The starting design is a 78-residue minibinder set against a Mop domain-containing protein from Leptospira perolatii.

Target sequence: MKTIERNQFYGKVKRIQKGAVNSAISILLKGDQEIVATITNQSVINLGLKSGSDVYALIKASFALLSTDLEQSISSENRLIGKVSSISKGAVNDEIVVEVNGGNKLTSIITSEARKDLNLIVGNDVCAFFNASSVILALD

Starting design: GRLTARFYGDAEDVESDLSDPNATFPVELEDEDGKVLRASISASQLLASDADLEVDFFRDPATGKDRALVTFEFDLDS

Structure prediction before any mutation:
């Protein structure tokens, strides 16, 4: 039985685009959402990745950034649109859970100052973004 | 969630590999329930995670080679 944890997304490899040193791995998640991981060519070999491979994409919450600007102006390779589903306030940092369109949940950790600057409240539309190099791929 | 991560390397190579941002390690990730996943993590990804690495040196009795076990905690909620 597969266990789905926060920031551990199950998907299938859709496309592998090999570069000189790294490969861009497109991963199809539930709800027709897609993310990209950039991993070394050796990692593709080590994991035996092929189109159709079942993978987990792991993203640390502190690497997921948030914006309320849903227009295309952000240079990160991954942009997931959703709604804030919960906010847990800490002393310095706040934990924001985003229900991404398609049903996946993403946790982001941002400073309390950043949350206030964005005027985030539960129910707000947000864009979560993170670099393809911040995605770690894991298999059963 | 919190994962315990571990990988093996040759004792003579581990320090130089960790200094090479493109070096790649086959890593075993274990969650709190004992479920294990196979991952591949680069030295640059380890550096970005700011993980505290524990390195244990040992001699593999089957091959006679000096080896290193690298262990660290990988917390997706941090």
């Amino acid at each position: 039985m597969k266990t789905i944890e926060r920031n551990q997304f199950y998907g299938k490899v859709k496309r592998i685009q090999k570069g000189a040193v790294n490969s861009a791995i497109s991963i199809l998640l539930k709800g027709d959402q897609e993310i990209v991981a950039t991993i070394t060519n050796q990692s593709v070999i080590n994991l035996g990745l092929k189109s159709g491979s079942d993978v987990y994409a792991l993203i640390k919450a502190s690497f997921a950034l948030l914006s309320t600007d849903l227009e295309q102006s952000i240079s990160s390779e991954n942009r997931l649109i959703g709604k804030v589903s919960s906010i847990s306030k800490g002393a310095v940092n706040d934990e924001i859970v985003v229900e991404v369109n398609g049903g996946n949940k993403l946790t982001s950790i941002i400073t309390s100052e950043a949350r206030k600057d964005l005027n985030l409240i539960v129910g707000n539309d947000v864009c979560a973004f993170f670099n393809a190099s911040s995605v770690i791929l894991a298999l059963d | 969630g919190r994962l315990t991560a571990r990988f093996y390397g040759d004792a003579e190579d581990v320090e130089s590999d960790l200094s090479d941002p493109n070096a790649t390690f086959p890593v075993e990730l274990e969650d709190e329930d004992g479920k294990v996943l196979r991952a591949s993590i680069s030295a640059s990804q380890l550096l970005a995670s700011d993980a505290d690495l524990e390195v244990d040196f040992f001699r593999d009795p089957a091959t006679g080679k000096d080896r290193a076990l690298v262990t660290f905690e990988f917390d997706l909620d941090s």

The binder's third strand runs beside target residues I136 to D140, with a backbone hydrogen bond from binder R38 to target L139 and a salt bridge from binder K35 to target D140. Binder T24 and S40 meet a target helix at S43, while the binder's tail, F74 to S78, lies across target L58 to S62.

Every structure and binding outcome here is a computer prediction, and none has been measured. Each variant is compared with the reference, the leading design at that point.

## I41→V and D75→E

Does a variant with I41→V and D75→E hold the target as well as the starting design? No, it is predicted to hold far less well. Binder I41 rests against target I136, and D75 grazes target K60. The variant cannot be placed reliably, so its contacts are unknown and neither change can be singled out.

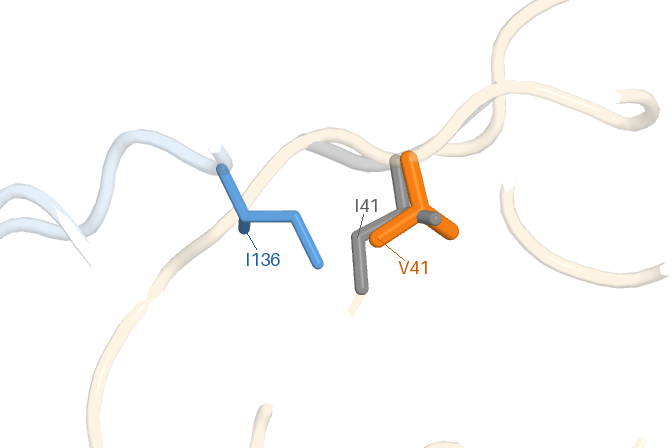
I41→V beside target I136, with the old side chain gray, the new one orange and target residues blue. Dashes in these pictures mark polar contacts in a single prediction; the text goes by what most predictions agree on, which may be fewer bonds.

## L37→M

What does L37→M do to affinity? Nothing meaningful, by prediction. Methionine keeps leucine's contacts with target Y56, A138 and L139, dropping only D140. One nonpolar side chain seems to stand in for another, and the reference stays.

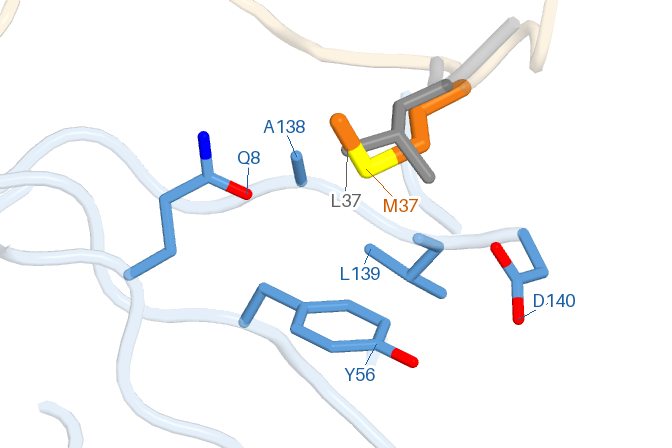
L37→M among target Y56, A138, L139 and D140.

## G9→V

Does G9→V outperform the reference? Yes, it is predicted to bind better, and it becomes the reference. Neither residue at this first-strand position touches the target consistently, although binder F74 now reaches target L58. Valine favors strands more than glycine does, so it may help by steadying the fold.

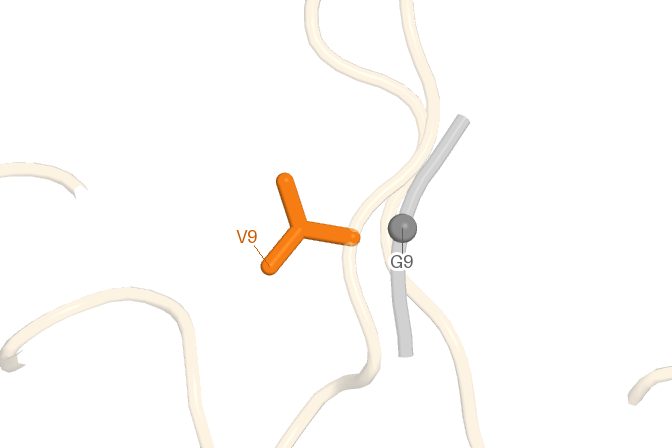
G9→V, with no target residue near enough to draw.

## G1→S

Is G1→S an improvement? No, computed binding is neither better nor worse. Glycine skims target E5, whereas serine hydrogen-bonds to the backbone of target T3 and I4 and leans on I4. Contacts at a loose chain end may be worth little, and the change is dropped.

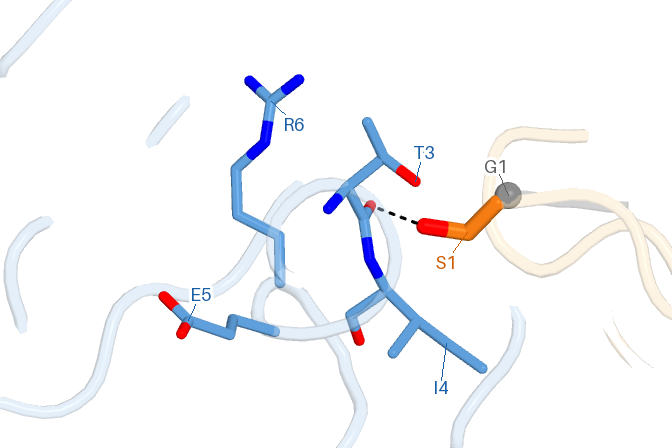
G1→S near target T3, I4, E5 and R6.

## L37→M with V9 in place

Does L37→M leave the current reference binding better or worse? Worse, in the model, so it is not kept. Methionine again meets target Y56, A138 and L139 and loses D140, this time also reaching target M1. The contacts do not explain why the outcome differs from before.

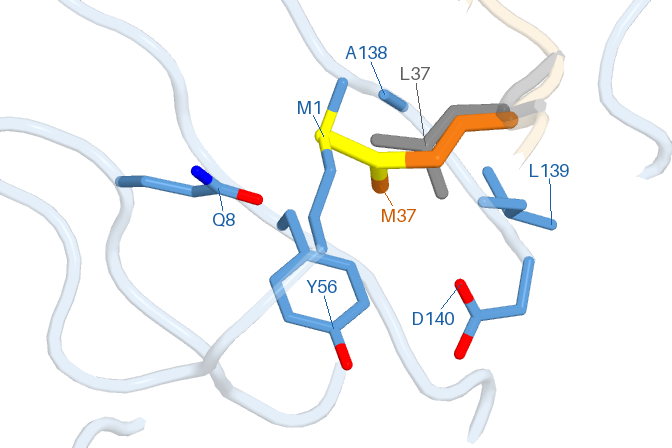
L37→M with target M1, Y56, A138, L139 and D140.

## L3→F and L37→M

With L3→F and L37→M together, does the binder hold on as well as before? Yes, and the prediction is better still, so both enter the reference. M37 sits against target Y56, A138 and L139, while position 3, in the first strand, trades a faint touch on target L58 for one on target Q8. Only F3 separates this variant from the previous one, which points to phenylalanine, though so light a contact cannot explain the gain.

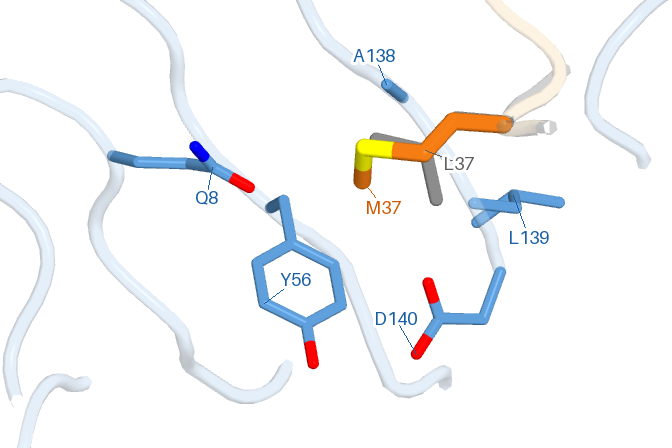
L37→M beside target Q8, Y56, A138, L139 and D140.

## S40→A

What does S40→A do to affinity? It lowers the predicted affinity sharply. Serine's hydrogen bonds to target S43 and N46 vanish, and binder N22 and T24 lose their packing against target V21, Q42 and S43. Alanine still touches target S43 and L47 and gains a backbone bond to target L137, but the hydroxyl appears to be what secures this region. S40 stays.

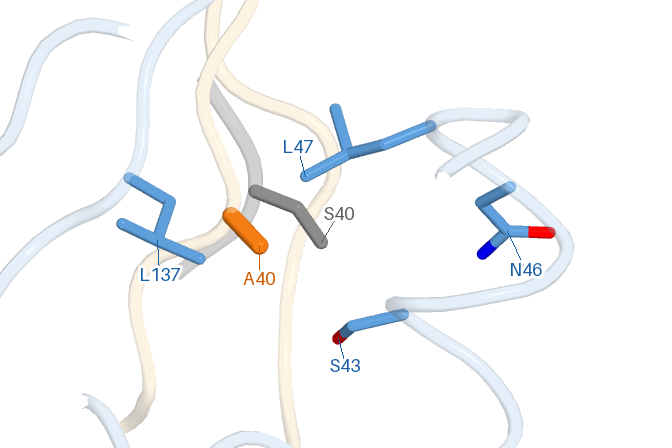
S40→A among target S43, N46, L47 and L137.

## L76→K

Does L76→K outperform the reference? No, it falls far short in the prediction. Leucine nestles against target N7, L58 and K60 and shares a backbone bond with target A61. Lysine only brushes target I4 and K60, and binder D77 loses its salt bridge to target R6. A charge probably suits this spot poorly, dislodging the tail, so L76 stays.

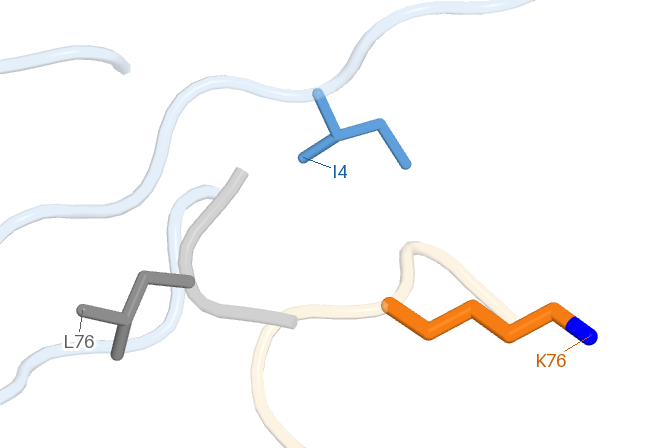
L76→K near target I4, with the old binder laid onto the new pose.

## D77→T

Does D77→T improve binding? No, the model finds it about equal, and the reference stands. Aspartate pairs with target R6 but also lies near the negative target E95. Threonine touches both only lightly, perhaps giving up an attraction and a repulsion that roughly cancel.

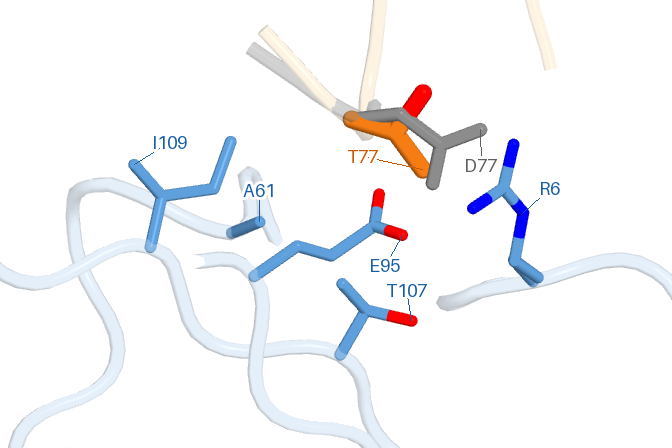
D77→T among target R6, A61, E95, T107 and I109.

## P26→T

Is binding better or worse after P26→T? Much worse, by prediction, so proline stays. Both residues merely graze target N46, but binder N22 and T24 lose their packing against target V21, Q42 and S43. Proline's rigid ring may shape the second strand so that these neighbors can reach.

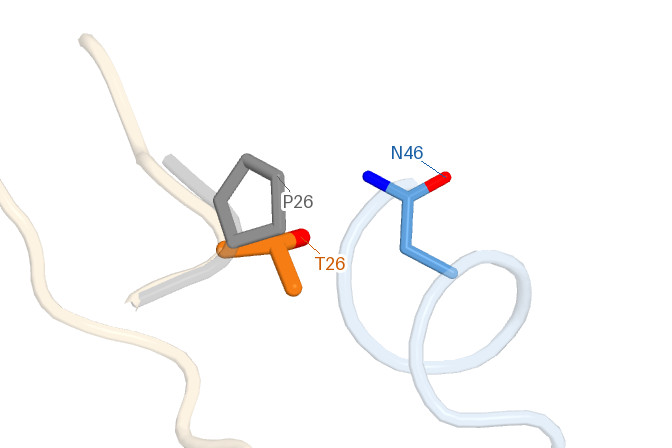
P26→T beside target N46.

## S49→M

Does S49→M hold the target as well as before? Yes, just as well in the model, which leaves the reference unchanged. In the binder's second helix, serine's backbone hydrogen-bonds to target K60, whereas methionine lies against target K60 and F63. Lost bonds, including the salt bridge from binder D77 to target R6, may offset the added packing.

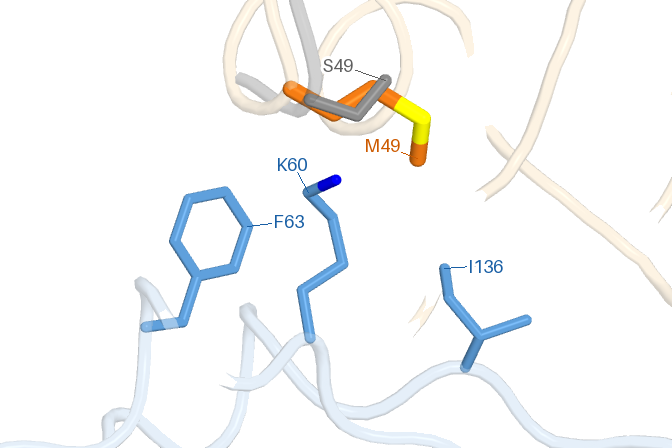
S49→M near target K60, F63 and I136.

## S40→D and D75→N

What do S40→D and D75→N do to affinity? Together they lower it, by prediction, and are discarded. D40 keeps the hydrogen bond to target N46 but not the one to S43, and binder T24 loses its bond to target T40. N75 turns a light touch on target K60 into a backbone hydrogen bond. The result fits a preference for serine at 40, though the changes cannot be separated.

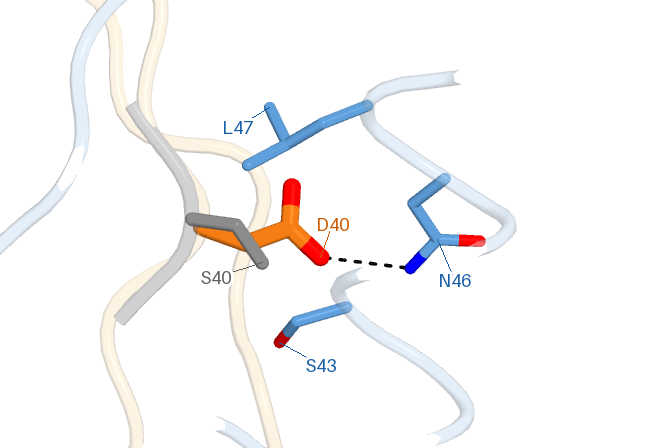
S40→D among target S43, N46 and L47.

## G1→S and S49→F

Does the variant with G1→S and S49→F outperform the reference? No, their computed binding is alike, and neither change is kept. S1 skims target E5 and Q8, while F49 replaces the backbone bond to target K60 with packing against K60, F63 and I136. Again, nonpolar bulk at 49 seems tolerated without being rewarded.

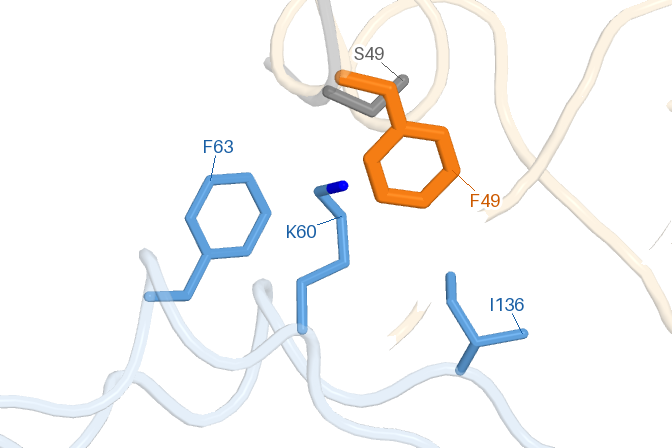
S49→F against target K60, F63 and I136.

## S49→D

Is S49→D an improvement? No, it is a large predicted regression, and S49 stays. Aspartate swaps the backbone bond for a salt bridge with target K60, yet binder N22 and T24 lose their packing against the target. Since methionine and phenylalanine are tolerated, the charge is the likely problem, perhaps because it is costly to shield from water near target F63.

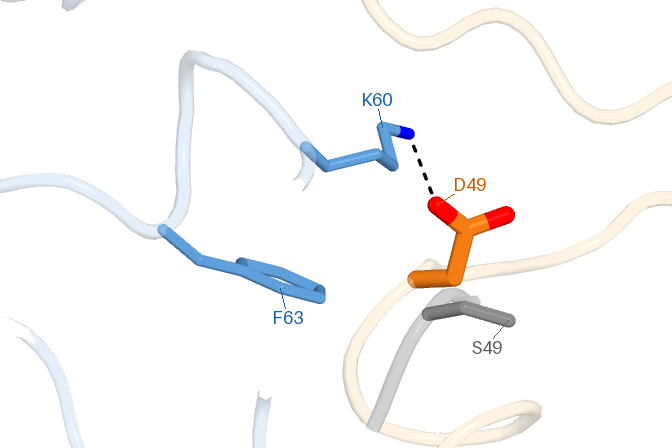
S49→D beside target K60 and F63.

## V36→R and I41→P

Do V36→R and I41→P leave binding better or worse? Far worse, in the model, so both are dropped. R36, like valine, hardly reaches target D140. P41 loses target I136, and binder F74 comes away from target L58, K60 and I136. Proline lacks a backbone NH and may distort the strand, but neither change is tested alone.

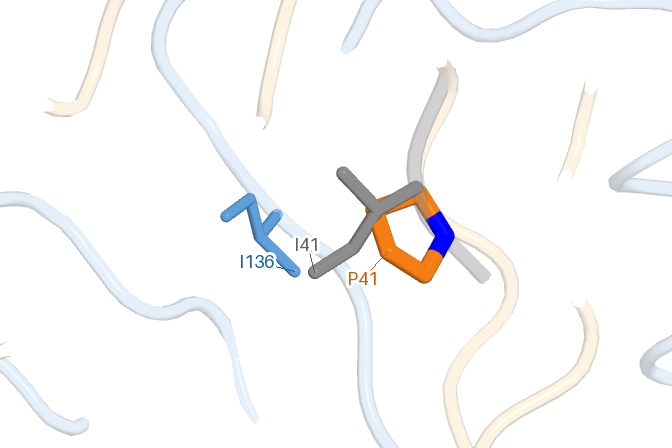
I41→P beside target I136.

## V36→K and S40→A

Does the binder hold on as well with V36→K and S40→A? No, its predicted hold is much weaker, and the reference remains. K36 loses valine's slight contact with target D140, and A40 again forfeits the hydrogen bonds to target S43 and N46. S40→A alone brings a similar drop, so little can be concluded about lysine.

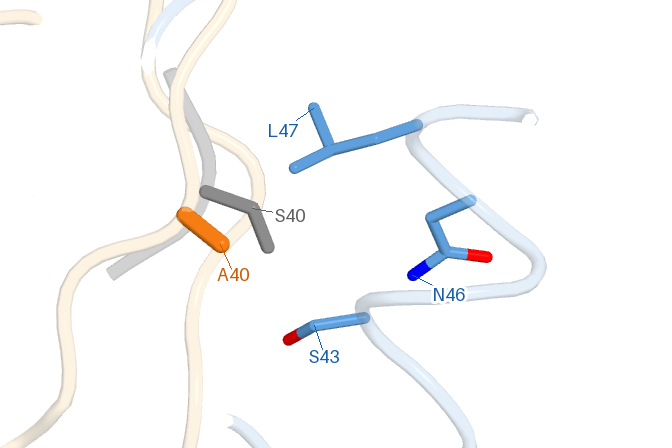
S40→A with target S43, N46 and L47.

## A39→Q

What does A39→Q do to affinity? The computed affinity falls steeply, so alanine stays. Its methyl group sits against target A138 where the two strands meet. The variant has no dependable modelled placement, but a long polar side chain probably cannot fit there.

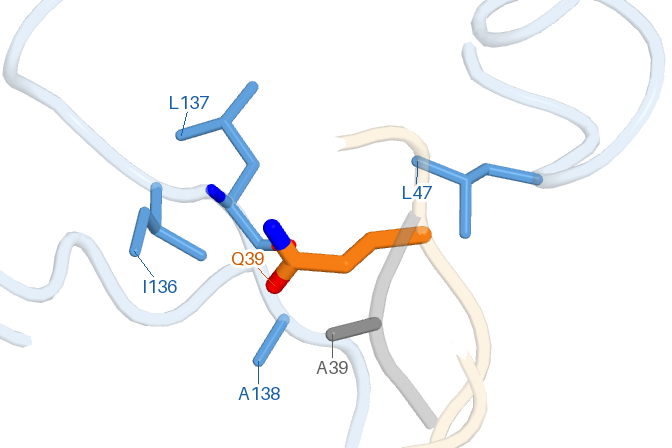
A39→Q among target L47, I136, L137 and A138.

## R38→I

Does R38→I outperform the reference? No, it is predicted to underperform and is not kept. Both residues make the backbone bond to target L139, while binder S49 loses its bond to target K60. The local contacts leave the decline unexplained.

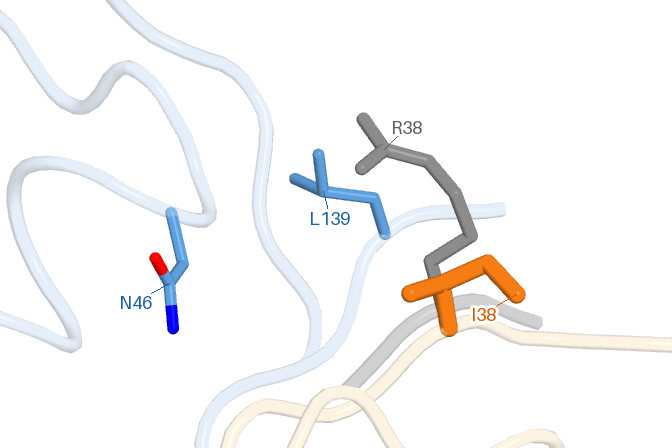
R38→I near target N46 and L139.

## What the target favors

The best design carries L3→F, G9→V and L37→M, and is predicted to bind far better than the start, with a confidently modelled interface.

Final design: GRFTARFYVDAEDVESDLSDPNATFPVELEDEDGKVMRASISASQLLASDADLEVDFFRDPATGKDRALVTFEFDLDS

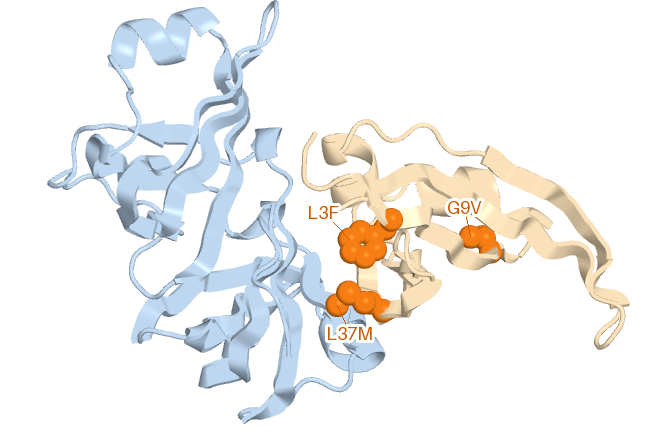
The final complex, with the target pale blue, the binder pale orange and side chains that differ from the start as orange spheres.

The predictions favor a binder strand paired closely with target I136 to D140. Along it they prefer a nonpolar residue at 37, arginine over isoleucine at 38, a small alanine at 39, and serine at 40 to bond with target S43 and N46. Isoleucine at 41 is best retained against target I136, although it is only ever changed alongside another residue. In the tail, F74 and L76 supply nonpolar cover for target L58 and K60.

Away from the main contacts, the predictions favor V9, P26 and, alongside M37, F3, possibly for their effect on the binder's shape. Positions 1, 49 and 77 accept the uncharged replacements tried, without gain. The changes to avoid are a long side chain at 39, loss of the hydroxyl at 40 or the proline at 26, aspartate at 49 and lysine at 76.